Mutations in a minibinder against Cse2/CasB

The starting design is a 75-residue helical minibinder modelled against the type I-E CRISPR-associated protein Cse2/CasB from Succinatimonas.

Target sequence: MSKEQEERFLKLVFDNVENRSFCAHLRHAENPNTALYAMEIFASCGIGVEYEKYWLPYATVGASIVRQKLTKDGDLSLGEALRLSFDKDSGNAAAIARLKRIVGCDDSVELCKVLRSVLKLIESRNLGQFINYAGLLKQINTFDINKDFVKLQIVSSFYKKDKEDKNDVKQ

Starting sequence: SDDDEDFKERFKEFGSPENPEAIIMGLEIVANMIKKGEAEKYKDSIIEFLNMMLKIAPDDPEIVSMAEKLLKMLQ

This is the structural model for those sequences.
Amino acid sequence: MSKEQEERFLKLVFDNVENRSFCAHLRHAENPNTALYAMEIFASCGIGVEYEKYWLPYATVGASIVRQKLTKDGDLSLGEALRLSFDKDSGNAAAIARLKRIVGCDDSVELCKVLRSVLKLIESRNLGQFINYAGLLKQINTFDINKDFVKLQIVSSFYKKDKEDKNDVKQ
Amino acid sequence: SDDDEDFKERFKEFGSPENPEAIIMGLEIVANMIKKGEAEKYKDSIIEFLNMMLKIAPDDPEIVSMAEKLLKMLQ
């Protein structure tokens, strides 16, 4: 249903990170009081603008991309990026606190609000350019119907070790 | 540049778990999925997670006991 929308949106964002008006509008979408400015962006990709839960995932991901002027996607899952944002010995408690807030979310709108601060943290540690935003967007868009599984994926990826010789990756 | 190489090295050194609290959160999520009847749909992914926890924390008797109980319930 929305895989084509997700791909269209991410391509649009990556292609326009140098367009100052586009980026400003997308950053404003994270704030409900100024979200109207981005509605044309969302509508141009076929993203519903009728309810916050339809466009807020795109605003959240898009704002993160444009704050960093990223032109391409990365490979790092959210849990991996969060783990790497902190020192192994001293930072685990802070990382765990963020995981607890994610696990405590009841719906995708709440998740996006938590992710705004989590993504800014990862960005501040210069790891945001490595995030797989397509994967993150998919997780957010499926959260309301599969939330425990999405939470498990994030927790699991926090502990992900180097790839062993496991050949198949099923989604 | 040095910055590019540093980031690549950081990717290769994913954390190993010194703090069991996140493992316990994951085990609780699995328990809740079983309670709700959702575990069969995601059985392979849950088993992969549980086996990963046993590999990561083999010396933690609480984690091992919880993970093995959950694996048995998925039997």

Binder helices 2 and 3 cover a largely hydrophobic target surface that includes V103, F149, L152 and Y159, with salt bridges to target K100 and D148. Helix 1 and the following loop lie against target L76, L84 and F130. All structures and outcomes here are computed predictions, not laboratory measurements. Each design is made from and compared with the best so far, called the working design. Mutations are always in the binder, and residues numbered above 75 are the target's.

With I to P at position 23, in helix 2, the binder is predicted to bind more weakly. Proline still touches target Y159, but the backbone hydrogen bond to it disappears, probably because proline has no amide hydrogen to donate.

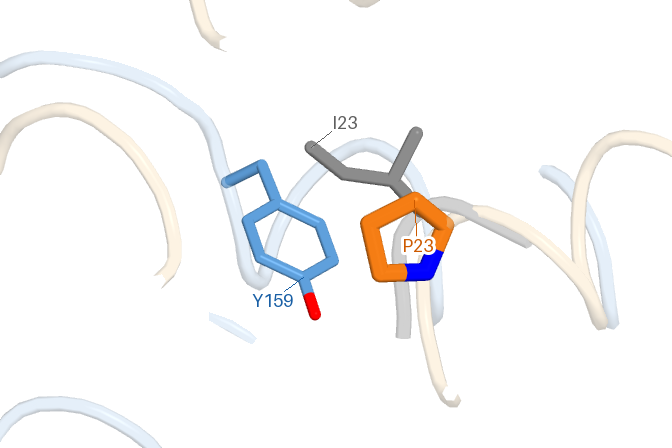
I to P at position 23 beside target Y159, with the old side chain gray, the new one orange and target residues blue. Each close-up shows one of several predicted models, with close polar atoms joined by dashes; a bond that most other predictions lack is treated as absent in the text.

Combining F to V at position 14 with S to D at position 45 is a predicted gain for binding. Loop residue 14 leaves target L84 and only grazes R83, F86 and D87, while residue 45 in helix 3 stays against F149. The binder shifts, bringing its F49 onto V155. Neither mutation can be credited alone, and both enter the working design.

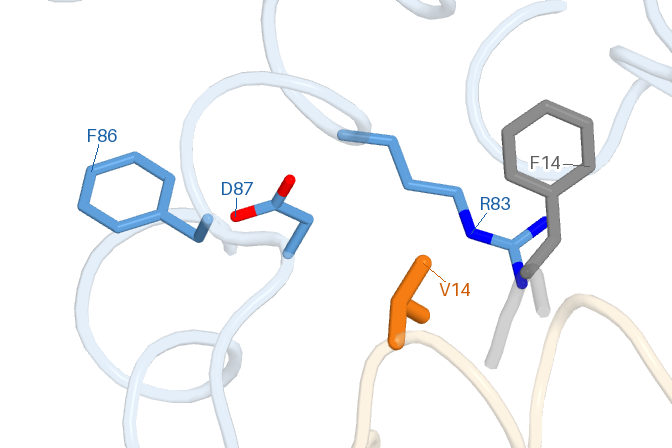
F to V at position 14 near target R83, F86 and D87, with the old binder overlaid on the new pose.

The variant with I to M at position 29 shows far poorer predicted binding. This helix 2 residue keeps target V103, K151 and L152 but trades D148 for V155, and binder M25 loses L99 as the pose moves. Compact, branched isoleucine may fit this site better than flexible methionine.

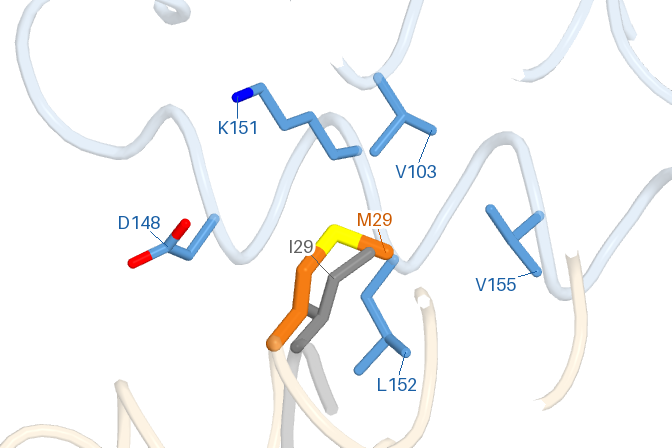
I to M at position 29 among target V103, D148, K151, L152 and V155.

With F to N at position 11 and I to V at position 46, the binder is expected to bind more strongly. In a shifted pose, residue 11 of helix 1 exchanges contact with target Y159 for a hydrogen bond to R83. Residue 46 in helix 3 only brushes L152 either way. The new bond is a plausible but unisolated cause, and both mutations are kept.

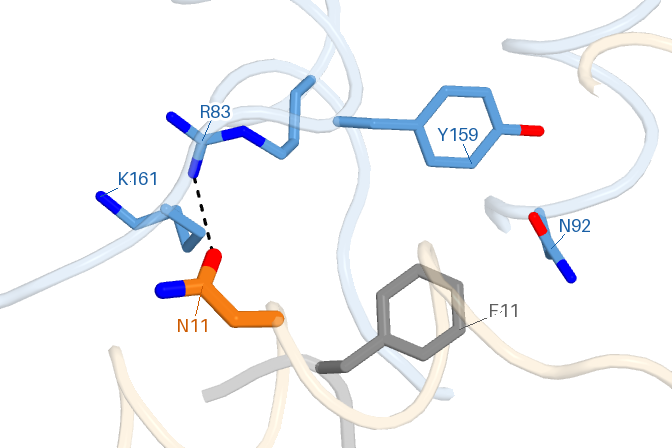
F to N at position 11 with target R83, N92, Y159 and K161.

Changing Y to H at position 42, in helix 3, is about neutral for predicted binding. Histidine contacts target N146 less extensively but preserves the hydrogen bond to it and the contact with F149, which may be enough. The working design keeps tyrosine.

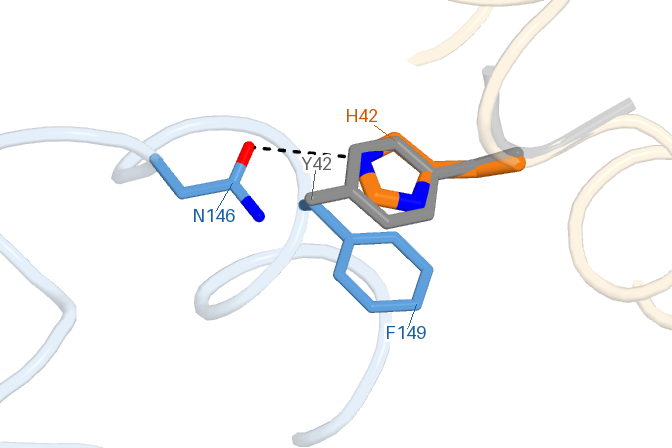
Y to H at position 42 beside target N146 and F149.

The variant with Y to L at position 42 and F to L at position 49 shows much poorer computed binding. L42 touches target F149 but cannot hydrogen bond to N146. The smaller L49, also in helix 3, keeps L152 but loses V155 and S156. The pose shifts, and binder M52 and M53 leave Y159. Either mutation could contribute.

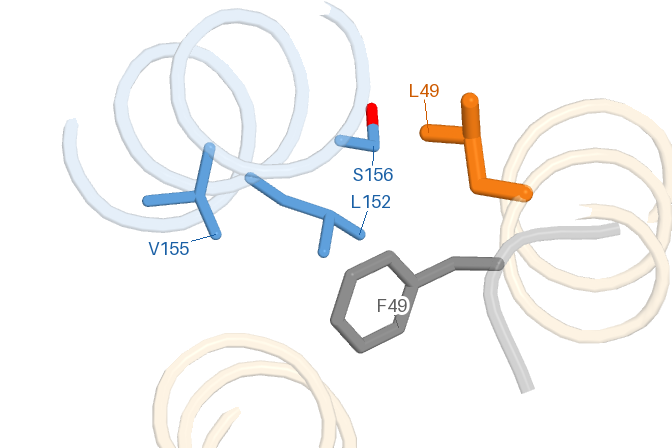
F to L at position 49 with target L152, V155 and S156.

With N to K at position 19, the binder is predicted to bind about as strongly as the working design. This loop residue goes from glancing contacts with target N92, I96 and Y159 to a backbone hydrogen bond with Y159. The pose shifts without net benefit, and asparagine stays.

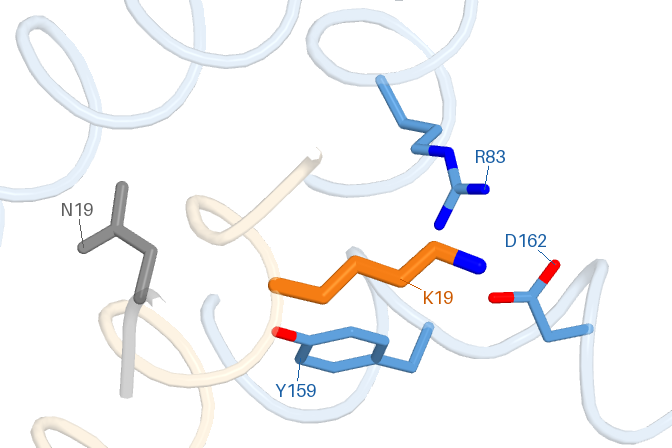
N to K at position 19 near target R83, Y159 and D162, with the old binder overlaid on the new pose.

Pairing E to S at position 38 with Y to L at position 42 is a large predicted loss. Serine removes a negative charge in helix 3 near target D148, but leucine again forfeits the N146 hydrogen bond. The binder moves, losing its M25–V103, M33–F149 and M52–Y159 contacts. Leucine 42 is common to this and the earlier pair, making it the likelier cause.

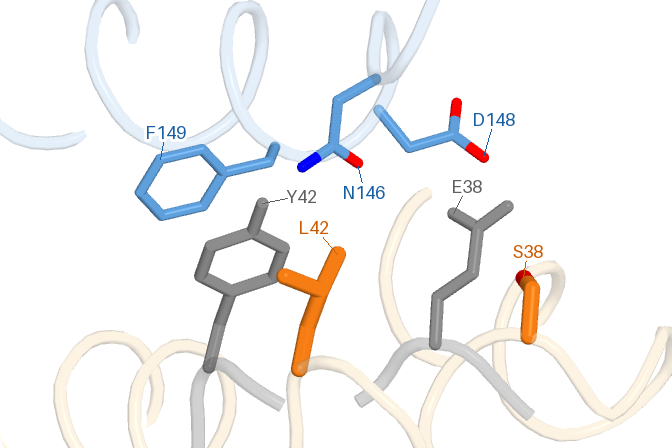
Y to L at position 42 and E to S at position 38 with target N146, D148 and F149.

The variant with F to L at position 7 shows essentially unchanged predicted binding. As the pose shifts, this helix 1 residue moves from target L84 and K166 to F130, apparently an even trade. It is not adopted.

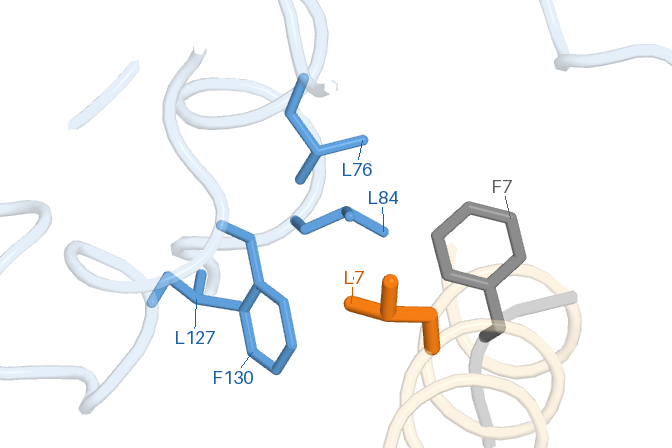
F to L at position 7 near target L76, L84, L127 and F130, with the old binder overlaid on the new pose.

With N to F at position 11 and V to F at position 14, the binder is expected to bind more weakly. The restored phenylalanines shift the pose. F11 touches target E80, R83, L84, K161 and D162 but loses the R83 hydrogen bond, while residue 14 leaves R83 and F158 for L84. Bulk seems a poor substitute for a polar partner in these charged surroundings, though the two effects are not separated.

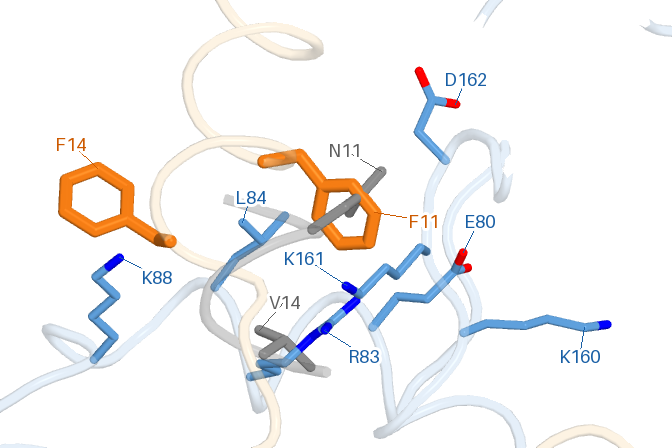
N to F at position 11 and V to F at position 14 near target E80, R83, L84 and K161, with the old binder overlaid on the new pose.

Combining E to F at position 38 with Y to E at position 42 makes little difference to predicted binding. F38 finds no stable partner, and binder M25 loses V103. Like histidine, E42 retains the N146 hydrogen bond and F149 contact, suggesting that the bond matters more than the ring. Neither mutation is kept.

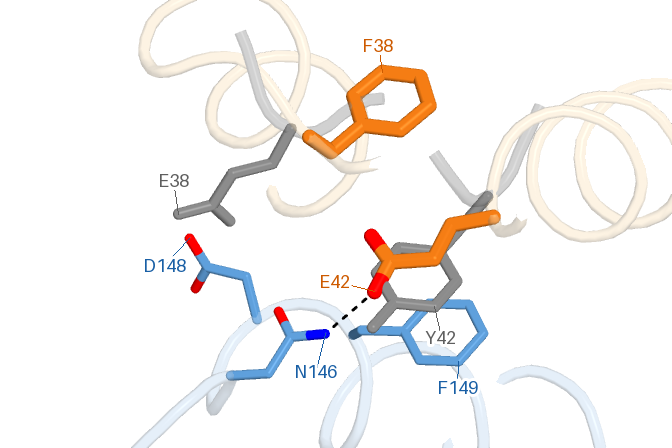
Y to E at position 42 and E to F at position 38 with target N146, D148 and F149.

The variant with F to Y at position 7 shows similar computed binding and is set aside. The pose shifts, with tyrosine resting on target L76 and F130 and binder N11 reaching L84. Helix 1 appears to have several comparable placements.

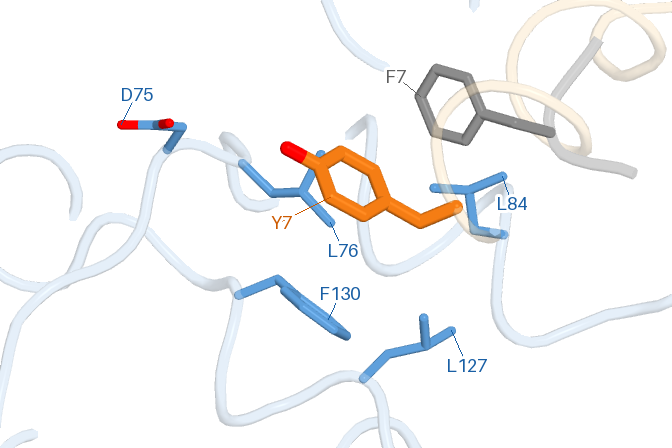
F to Y at position 7 near target L76, L84 and F130, with the old binder overlaid on the new pose.

With D to E at position 3 and F to L at position 7, the binder is predicted to bind about equally well. Both helix 1 residues now meet target F130 in a shifted pose, and binder R10 touches L127 and hydrogen bonds to the R125 backbone. The added contacts bring no evident advantage, and the working design stands.

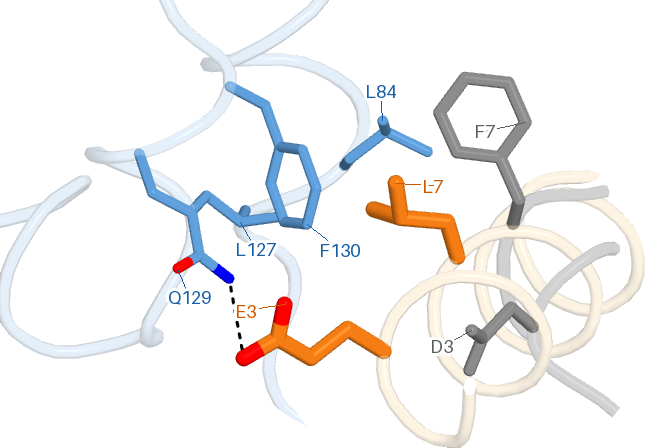
D to E at position 3 and F to L at position 7 near target L84, L127 and F130, with the old binder overlaid on the new pose.

Pairing D to T at position 4 with I to R at position 29 is a predicted loss. Residue 4 in helix 1 has no lasting target contact in either form. R29 forms a salt bridge with D148, but sits near positively charged K151 and gives up V103 and L152 as the binder moves. Lost hydrophobic fit probably outweighs the bridge.

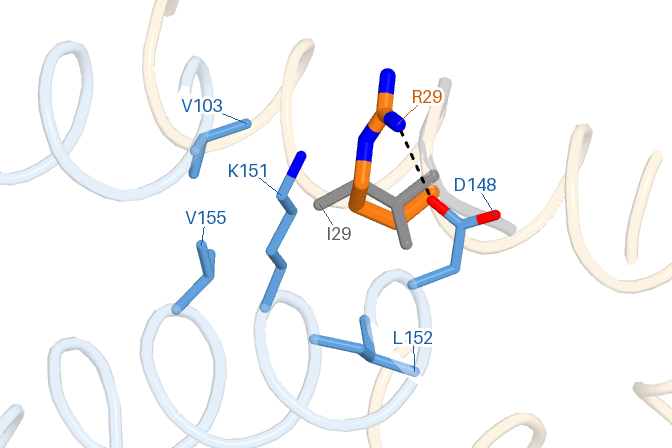
I to R at position 29 among target V103, D148, K151, L152 and V155.

The variant with D to Y at position 4 and E to D at position 48 shows about the same predicted binding. In a shifted pose Y4 gains target L76 and F130, while the shorter D48 in helix 3 loses a salt bridge to K160. The effects may cancel or both be small, and neither mutation is retained.

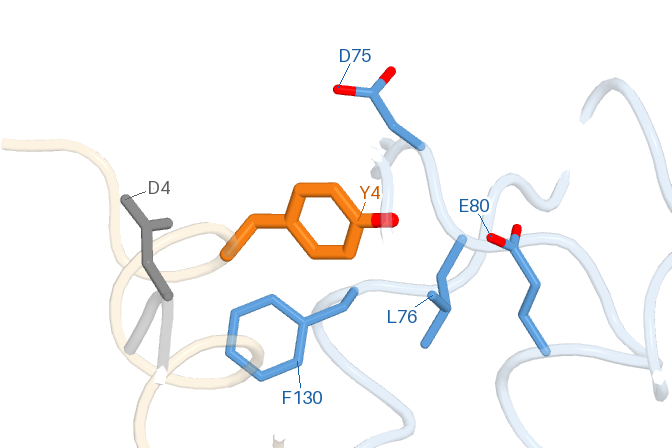
D to Y at position 4 near target L76, E80 and F130, with the old binder overlaid on the new pose.

With A to L at position 22, the binder is predicted to bind more strongly. Alanine in helix 2 touches only target Y159, whereas leucine, with a shift in pose, also reaches I96, L99 and F158. It probably fills spare hydrophobic space, and it joins the working design.

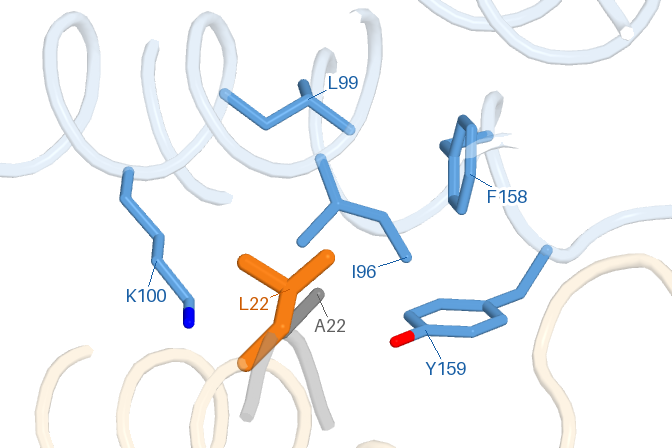
A to L at position 22 among target I96, L99, K100, F158 and Y159.

Changing K to Y at position 36, in helix 2, is roughly neutral for computed binding. The salt bridge to target D148 disappears and tyrosine finds no steady partner, while binder F7 picks up F130. The bridge appears dispensable, though lysine stays.

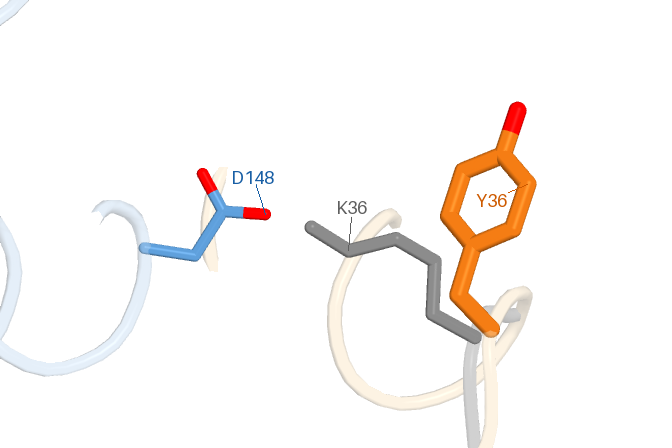
K to Y at position 36 beside target D148.

The variant with E to G at position 13 and E to D at position 21 shows unchanged predicted binding. Residue 13 in helix 1 only skims the target before and after. D21 in helix 2 makes less contact with K100 but keeps the salt bridge, which may suffice. Neither is adopted.

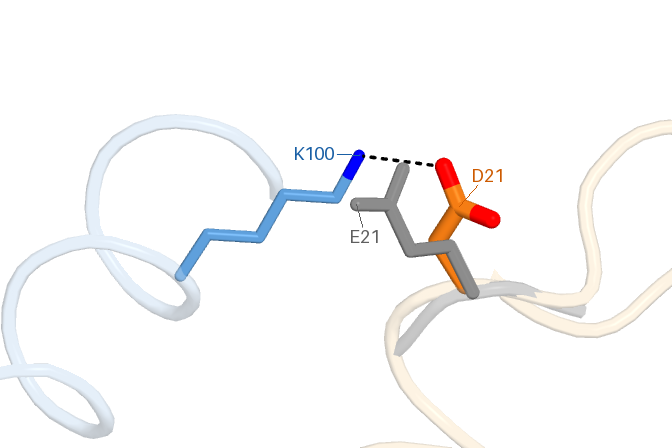
E to D at position 21 beside target K100.

The best design overall carries F to N at position 11, F to V at 14, A to L at 22, S to D at 45 and I to V at 46. It is predicted to bind far better than the start, with a confidently modelled interface.

Final sequence: SDDDEDFKERNKEVGSPENPELIIMGLEIVANMIKKGEAEKYKDDVIEFLNMMLKIAPDDPEIVSMAEKLLKMLQ

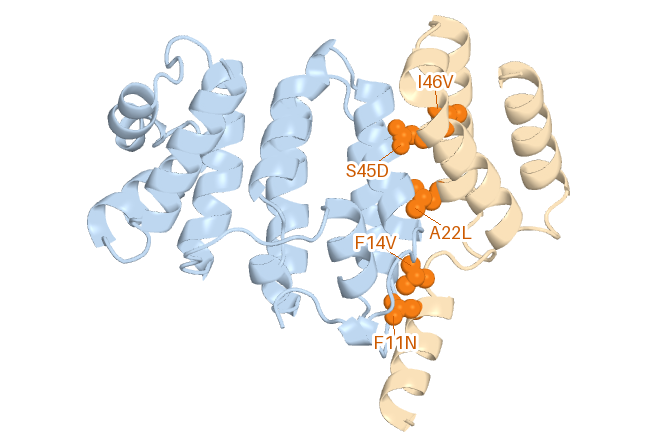
The final complex, with the target pale blue, the binder pale orange and side chains that differ from the start as orange spheres.

Against this target, the predictions favor a close hydrophobic fit from helices 2 and 3. That means leucine at binder position 22 against target I96, L99, F158 and Y159, isoleucine at 29 against V103 and L152, and probably phenylalanine at 49 across L152, V155 and S156. They favor a side chain at 42 that can hydrogen bond to N146 and, on evidence from paired mutations, asparagine at 11 facing R83 with valine at 14. They disfavor proline at 23, methionine or arginine at 29, leucine at 42, and phenylalanines at both 11 and 14. Extra contacts from the start of helix 1 and removal of the negative charge at 38 bring no predicted gain in the designs tried.